The target is a four helix bundle protein from a Gemmatimonadota bacterium.

Target sequence: MPSYERFAAWKRSYELVLALYDATDEFPKNELYGLTSQTRRAGFSVVANIAEGSAKRGGREFARYLDIALGSLTEIEVALRLARDRGYVTNERWAELERLRNHAGVLTWRLYRAIRDGRRDQ

Starting nanobody, numbered sequentially along the chain: EVQLVESGGGLVQPGGSLRLSCAASGFTNNSGLMAWFRQAPGKEREGVSGISPVLGDTYYADSVKGRFTISSDNAKNTVYLQMNSLRPEDTAVYYCARTRYYPGETLDESKYAYWGKGTLVTVSS

This is the structural model for those sequences.
């Protein structure tokens, strides 16, 4: 049974990725293989790493994948900032996307902490 | 091209039940939040319940929590509101609405870009 659907971090990241696809559909066509592609790749990396890590045996491996997902979330932050500064998204849309990204980030970080700390014997 | 069509309204006795339906068409993605709003005569429109059709997460206004259940049938592009233990204060026109993009869980009507025409629910003896 896939365990990743039970994680709020995965669910909020999946919603973020869908929102990123919606937003990047509005980017200029000349970004298709540039910022559009990079943003979608980073978004997929978040959800893929949470899912893959949740399938590994042991918390050490899961934490390693969650750390990768956190890095990809930071990549998305940079991509969204660039999209706003280039005028590809409105300030309002940027704020909505950044709120979704931050929420996914907080949940992913909390999951990472719980898994990392839970590896230690009490 | 995009449409939201409500159905299932009607007259019901206090304590009764109704099931509202909202058929969605013309949308190119399923990532938007779907919600029910209601407006009683002389009152401001208020959020009732919302659902993410993709992941199934649901949200309720406090006044209906425990009595109303929102659900979706993605194969039919339809969202439902099961209303149980109805009270006279539930009398309103019920509107189906959808956000343009997923804005996070919210019943803030300013986030909803697409609206149905509404269906009247009357709870009365």

All structures and binding effects here were computed, not measured in a laboratory.

## Variant 1

The model said that N29K, P53I and L55F together strengthened the interface. In CDR1, N29 had only grazed the target's D22, whereas K29 formed a salt bridge with it. In CDR2, F55 kept leucine's packing against target K11, Y14 and E15 and also reached W10. Neither residue at 53 made steady contact. Although binder S31 lost its hydrogen bond to D22, this variant became the current lead.

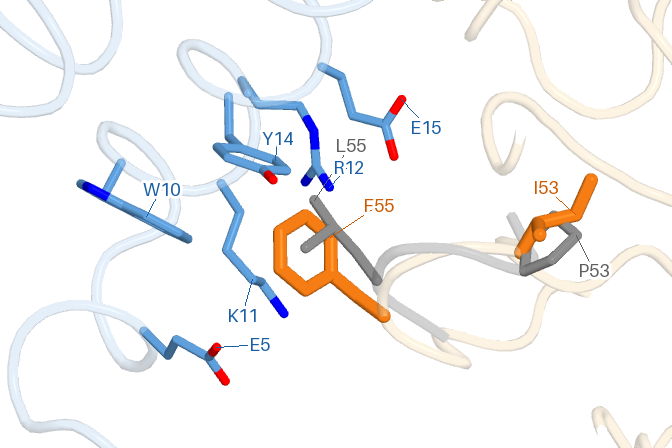
L55F and P53I near target W10, K11, Y14 and E15, with old side chains gray, new ones orange and target residues blue. Each close-up shows one of several predicted models, with close polar atoms joined by dashes; the text goes by what most predictions agree on, which may be fewer bonds.

## Variant 2

For S31Y and D57E, predicted binding was higher. In CDR1, serine had scarcely reached target L18; tyrosine packed against L18 and D22 and hydrogen-bonded to D22, plausibly filling unused space. In CDR2, E57 preserved the salt bridges to target K11 and R12, though it approached the like-charged E15. Both substitutions were carried forward.

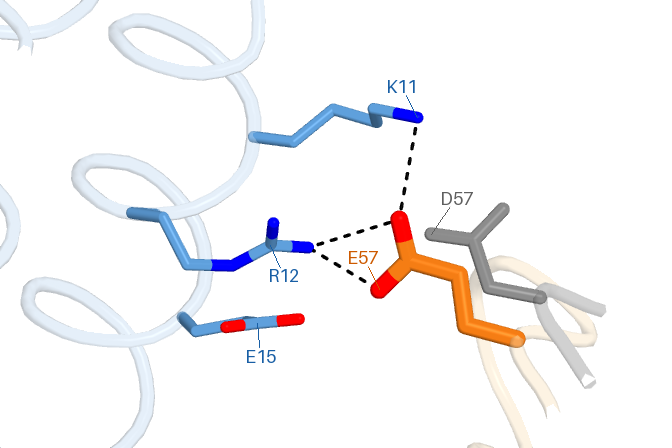
D57E with target K11, R12 and E15.

## Variant 3

Per the model, binding after F55Y and E57R fell far below the current lead's. No reliable pose emerged, so the new contacts were unknown. Arginine probably clashed electrostatically with target K11 and R12, glutamate's former partners, but tyrosine may also have contributed.

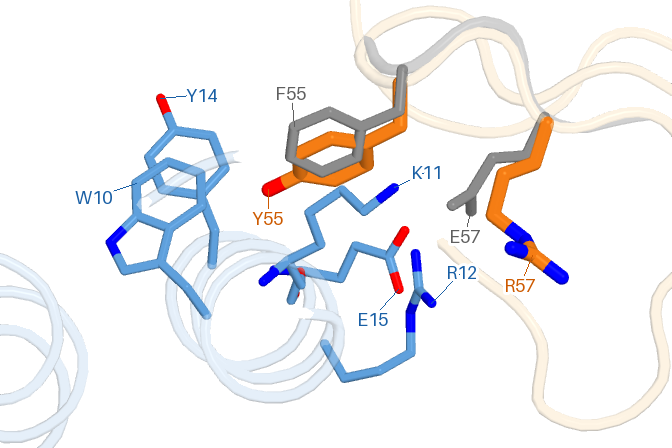
F55Y and E57R laid onto the earlier pose, near target K11, R12 and Y14.

## Variant 4

Scoring K29G and R100K suggested essentially unchanged binding. Glycine gave up the salt bridge to target D22. At binder position 100, in CDR3, arginine had brushed D22 and lysine made no steady contact. Either both changes mattered little or they cancelled, and neither was retained.

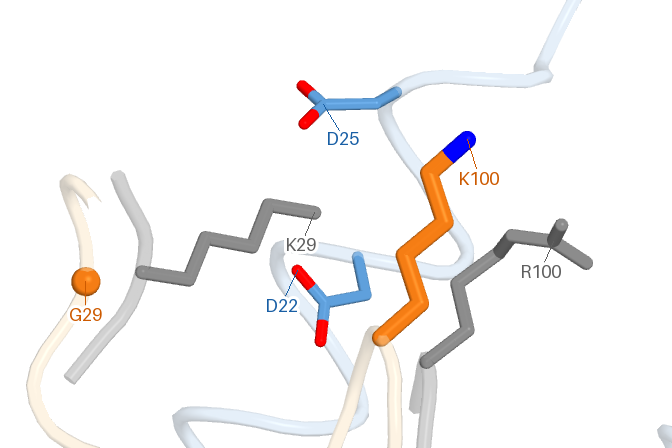
K29G and R100K with target D22 and D25.

## Variant 5

The short version for Y31H, Y101L and G104T: likely no change in binding. The pose shifted, but H31 still packed on target L18 and hydrogen-bonded to D22. In CDR3, Y101 had rested against target D22 and R93, while leucine met A19, E96, L97 and L100. Position 104 remained peripheral. New hydrophobic packing may have offset the lost contacts, and the current lead stayed.

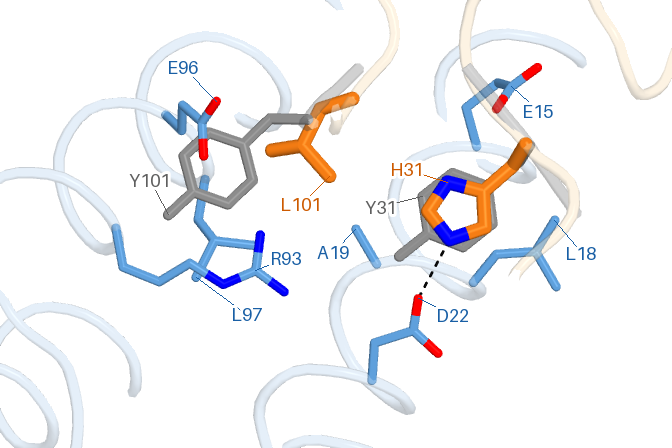
Y101L and Y31H near target L18, A19, D22 and L97, with the old binder laid onto the new pose.

## Variant 6

The model said that F55I weakened the interface. Isoleucine still touched target K11, Y14 and E15 but missed W10, and binder E57 lost its salt bridge to R12. This lone substitution suggested that the patch suited a broad aromatic ring better than a branched aliphatic side chain. F55 was kept.

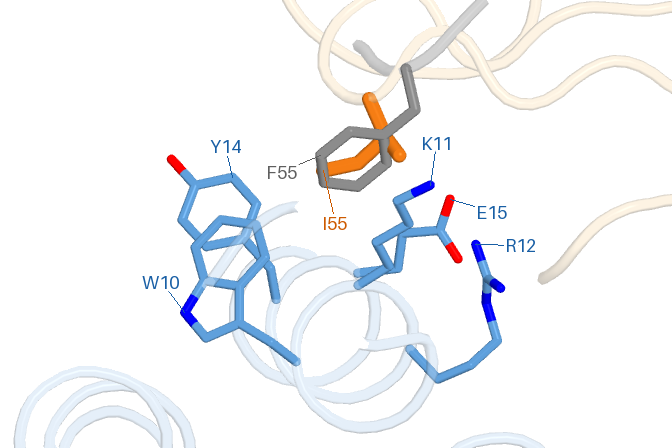
F55I with target W10, K11, Y14 and E15.

## Variant 7

For F55Y, Y101H and G104R, expected binding was lower. In a shifted pose, Y55 left target W10 and Y14 for a patch including A8, H103 and L107, and binder E57 lost its bridge to K11. H101 kept only target R93, while R104 sat beside the like-charged target R99. Displacement and repulsion were both plausible costs, and the variant was dropped.

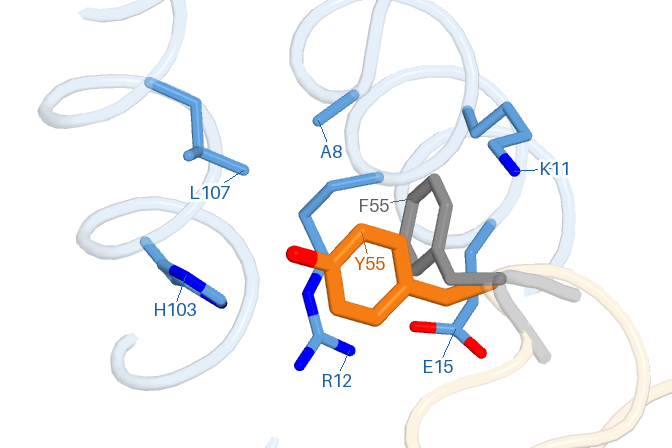
F55Y near target A8, K11, H103 and L107, with the old binder laid onto the new pose.

## Variant 8

Per the model, Y31K, R100Y and G104K moved binding sharply downward from the current lead. K31 replaced tyrosine's hydrogen bond to target D22 with a salt bridge, but lay near the positive R93. Binder Y100 found no steady partner, and K104 pressed against target R99. Placing lysines beside arginines may have outweighed the new bridge. None was kept.

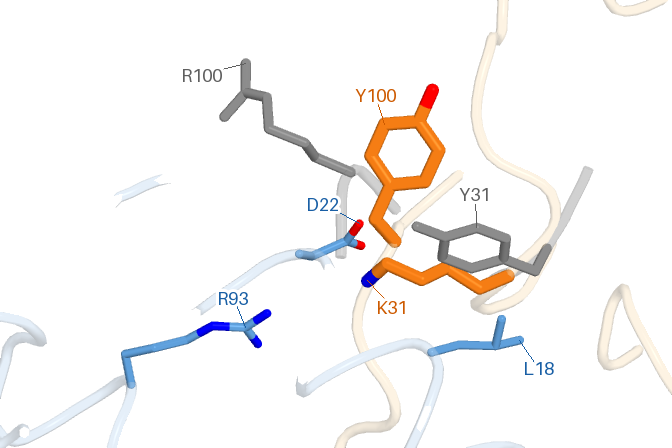
Y31K and R100Y with target L18, D22 and R93.

## Variant 9

Scoring Y31P and G104R suggested much poorer binding, and both were discarded. The pose shifted: P31 packed on target E15 and L18, R104 met target H103, and binder residues 29, 31 and 101 all lost their hold on D22. Proline cannot donate a hydrogen bond and restricts the backbone, which may have contributed.

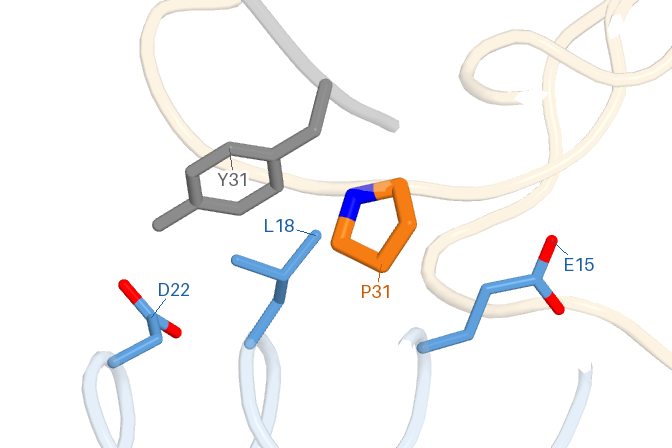
Y31P with target E15, L18 and D22.

## Variant 10

The short version for R100K: likely better binding. Both side chains merely brushed target D22, so the contacts did not explain the gain. It did suggest that, in variant 4, losing K29 had cancelled a benefit from K100. This variant became the current lead.

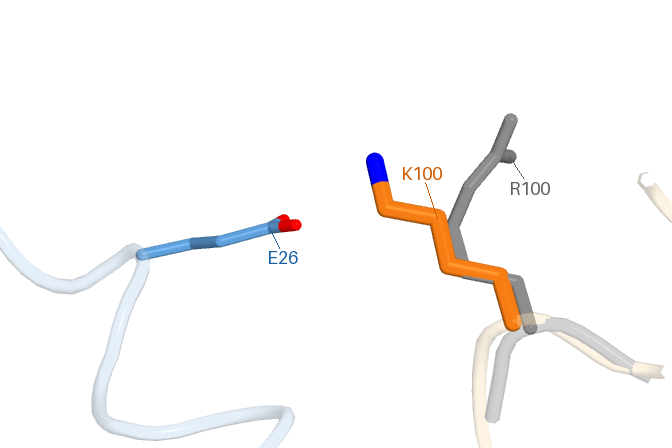
R100K with target E26.

## Variant 11

The model said that V54A and F55L greatly weakened the interface. In CDR2, valine had packed against target Y14, which alanine hardly reached. L55 touched the same residues as phenylalanine, including W10, so contact alone was apparently insufficient. Two smaller side chains probably covered this surface less snugly, and V54 and F55 stayed.

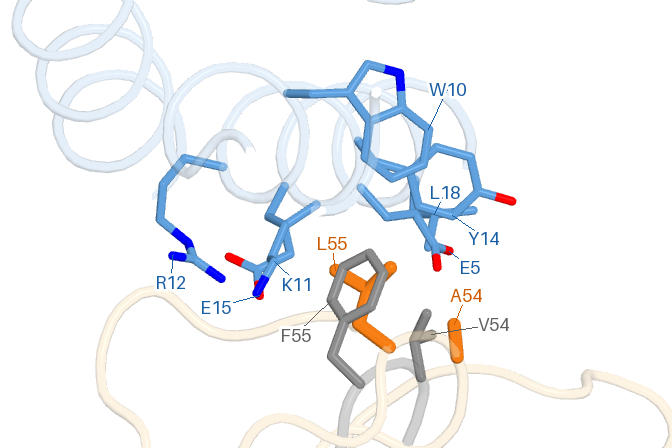
F55L and V54A with target W10, Y14 and L18.

## Variant 12

For S52R, E57W and K111A, predicted binding was far lower. In CDR2, R52 turned a glancing contact with target E15 into a salt bridge, but approached the positive R12. W57 packed on target K11 and R12 without glutamate's charge pairing. In CDR3, A111 gave up lysine's bridges to target E92 and E96. Losing charge pairs in both loops likely hurt, and the variant was set aside.

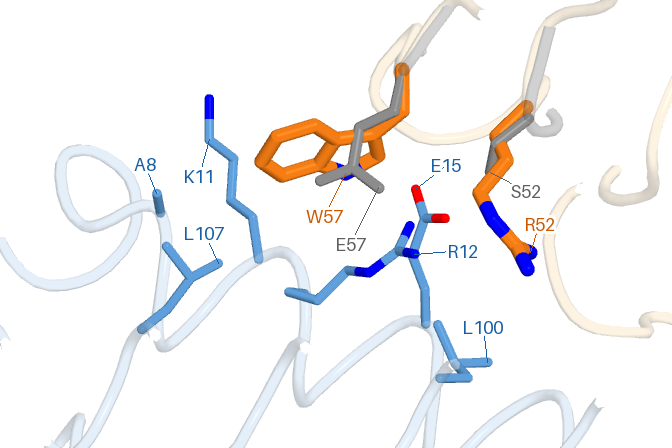
E57W and S52R near target K11, R12 and E15, with the old binder laid onto the new pose.

## Variant 13

Per the model, binding after F55S and Y102F moved downward relative to the current lead. Serine hydrogen-bonded to target R12 and E15 but abandoned W10 and Y14. In CDR3, F102 retained packing on target E15 and L100 but lacked the hydroxyl that had bonded to E15. Given variant 6, losing the ring at 55 was a likely cost. Neither was retained.

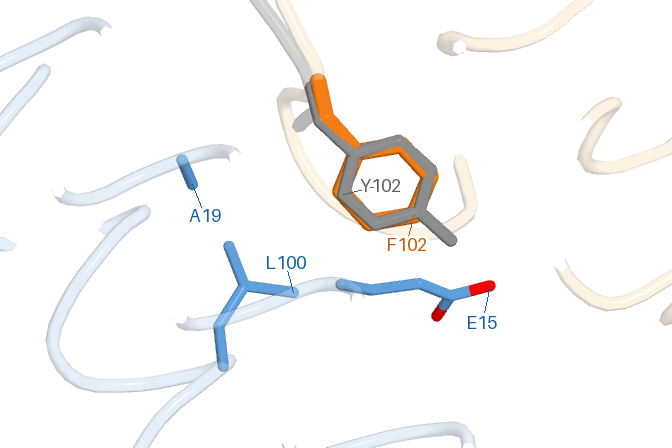
Y102F with target E15, A19 and L100.

## Variant 14

Scoring Y102Q and P103N suggested better binding. Q102 gave up tyrosine's hydrogen bond to target E15 and packing on L100, but lay against E15, L18 and A19 and added a backbone hydrogen bond to D22. Binder P103 had only skimmed the surface, whereas N103 hydrogen-bonded to target R93 and packed on E96. The two amides apparently seated CDR3 better, although binder K111 lost its bridge to E96. Both entered the current lead.

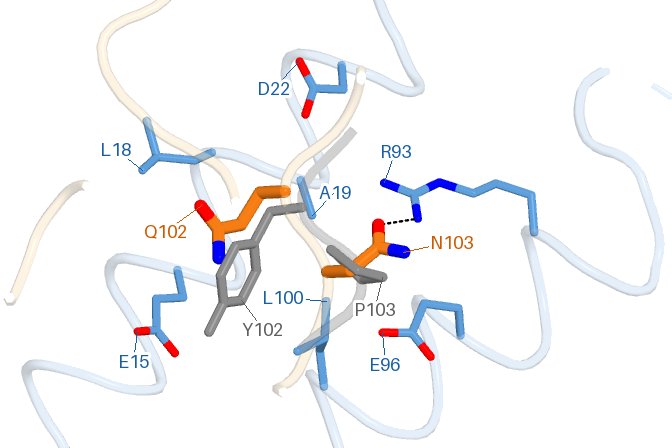
Y102Q and P103N with target L18, A19, D22, R93 and E96.

## Variant 15

The short version for F55V and Y101H: likely worse binding. Valine lost target W10 and Y14. Y101 had packed on target D22, E26 and R93 and hydrogen-bonded to E26; histidine kept only D22. Binder N103 and G104 also lost hydrogen bonds. Smaller side chains seemed to loosen both loops, and the variant was dropped.

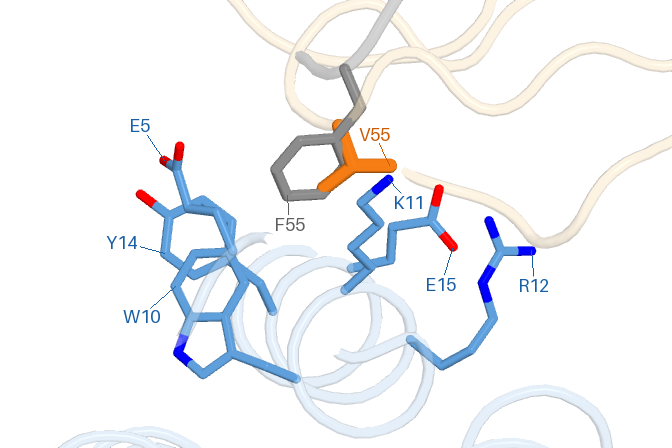
F55V with target W10, K11, Y14 and E15.

## What the predictions favored

Variant 14 was best overall, with a confidently modelled interface and far better predicted binding than the start. It carried N29K, S31Y, P53I, L55F, D57E, R100K, Y102Q and P103N.

Final sequence: EVQLVESGGGLVQPGGSLRLSCAASGFTKNYGLMAWFRQAPGKEREGVSGISIVFGETYYADSVKGRFTISSDNAKNTVYLQMNSLRPEDTAVYYCARTKYQNGETLDESKYAYWGKGTLVTVSS

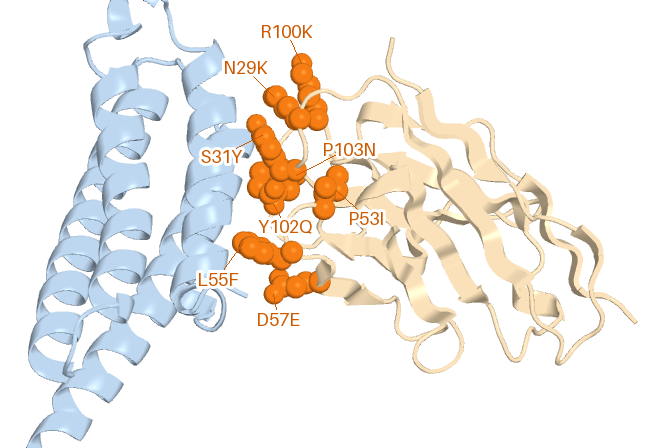
The final complex, with the target pale blue, the binder pale orange and side chains that differ from the start as orange spheres.

In CDR2, the predictions favored phenylalanine at 55 against target W10, K11, Y14 and E15, with valine at 54 on Y14 and an acid at 57 facing K11 and R12. In CDR1, they favored lysine at 29 for target D22, and a hydrogen-bonding ring at 31 spanning L18 and D22.

In CDR3, they favored lysine over arginine at 100, tyrosine at 101 near target E26 and R93, amides at 102 and 103, glycine at 104 and lysine at 111 facing target E92. Most of these preferences came from grouped substitutions, with only F55I and R100K tested alone.

The changes to avoid, by the same predictions, were replacing F55, shrinking V54, removing the acid at 57 or the lysine at 111, putting proline or lysine at 31, and adding positive charge at 104 near target R99.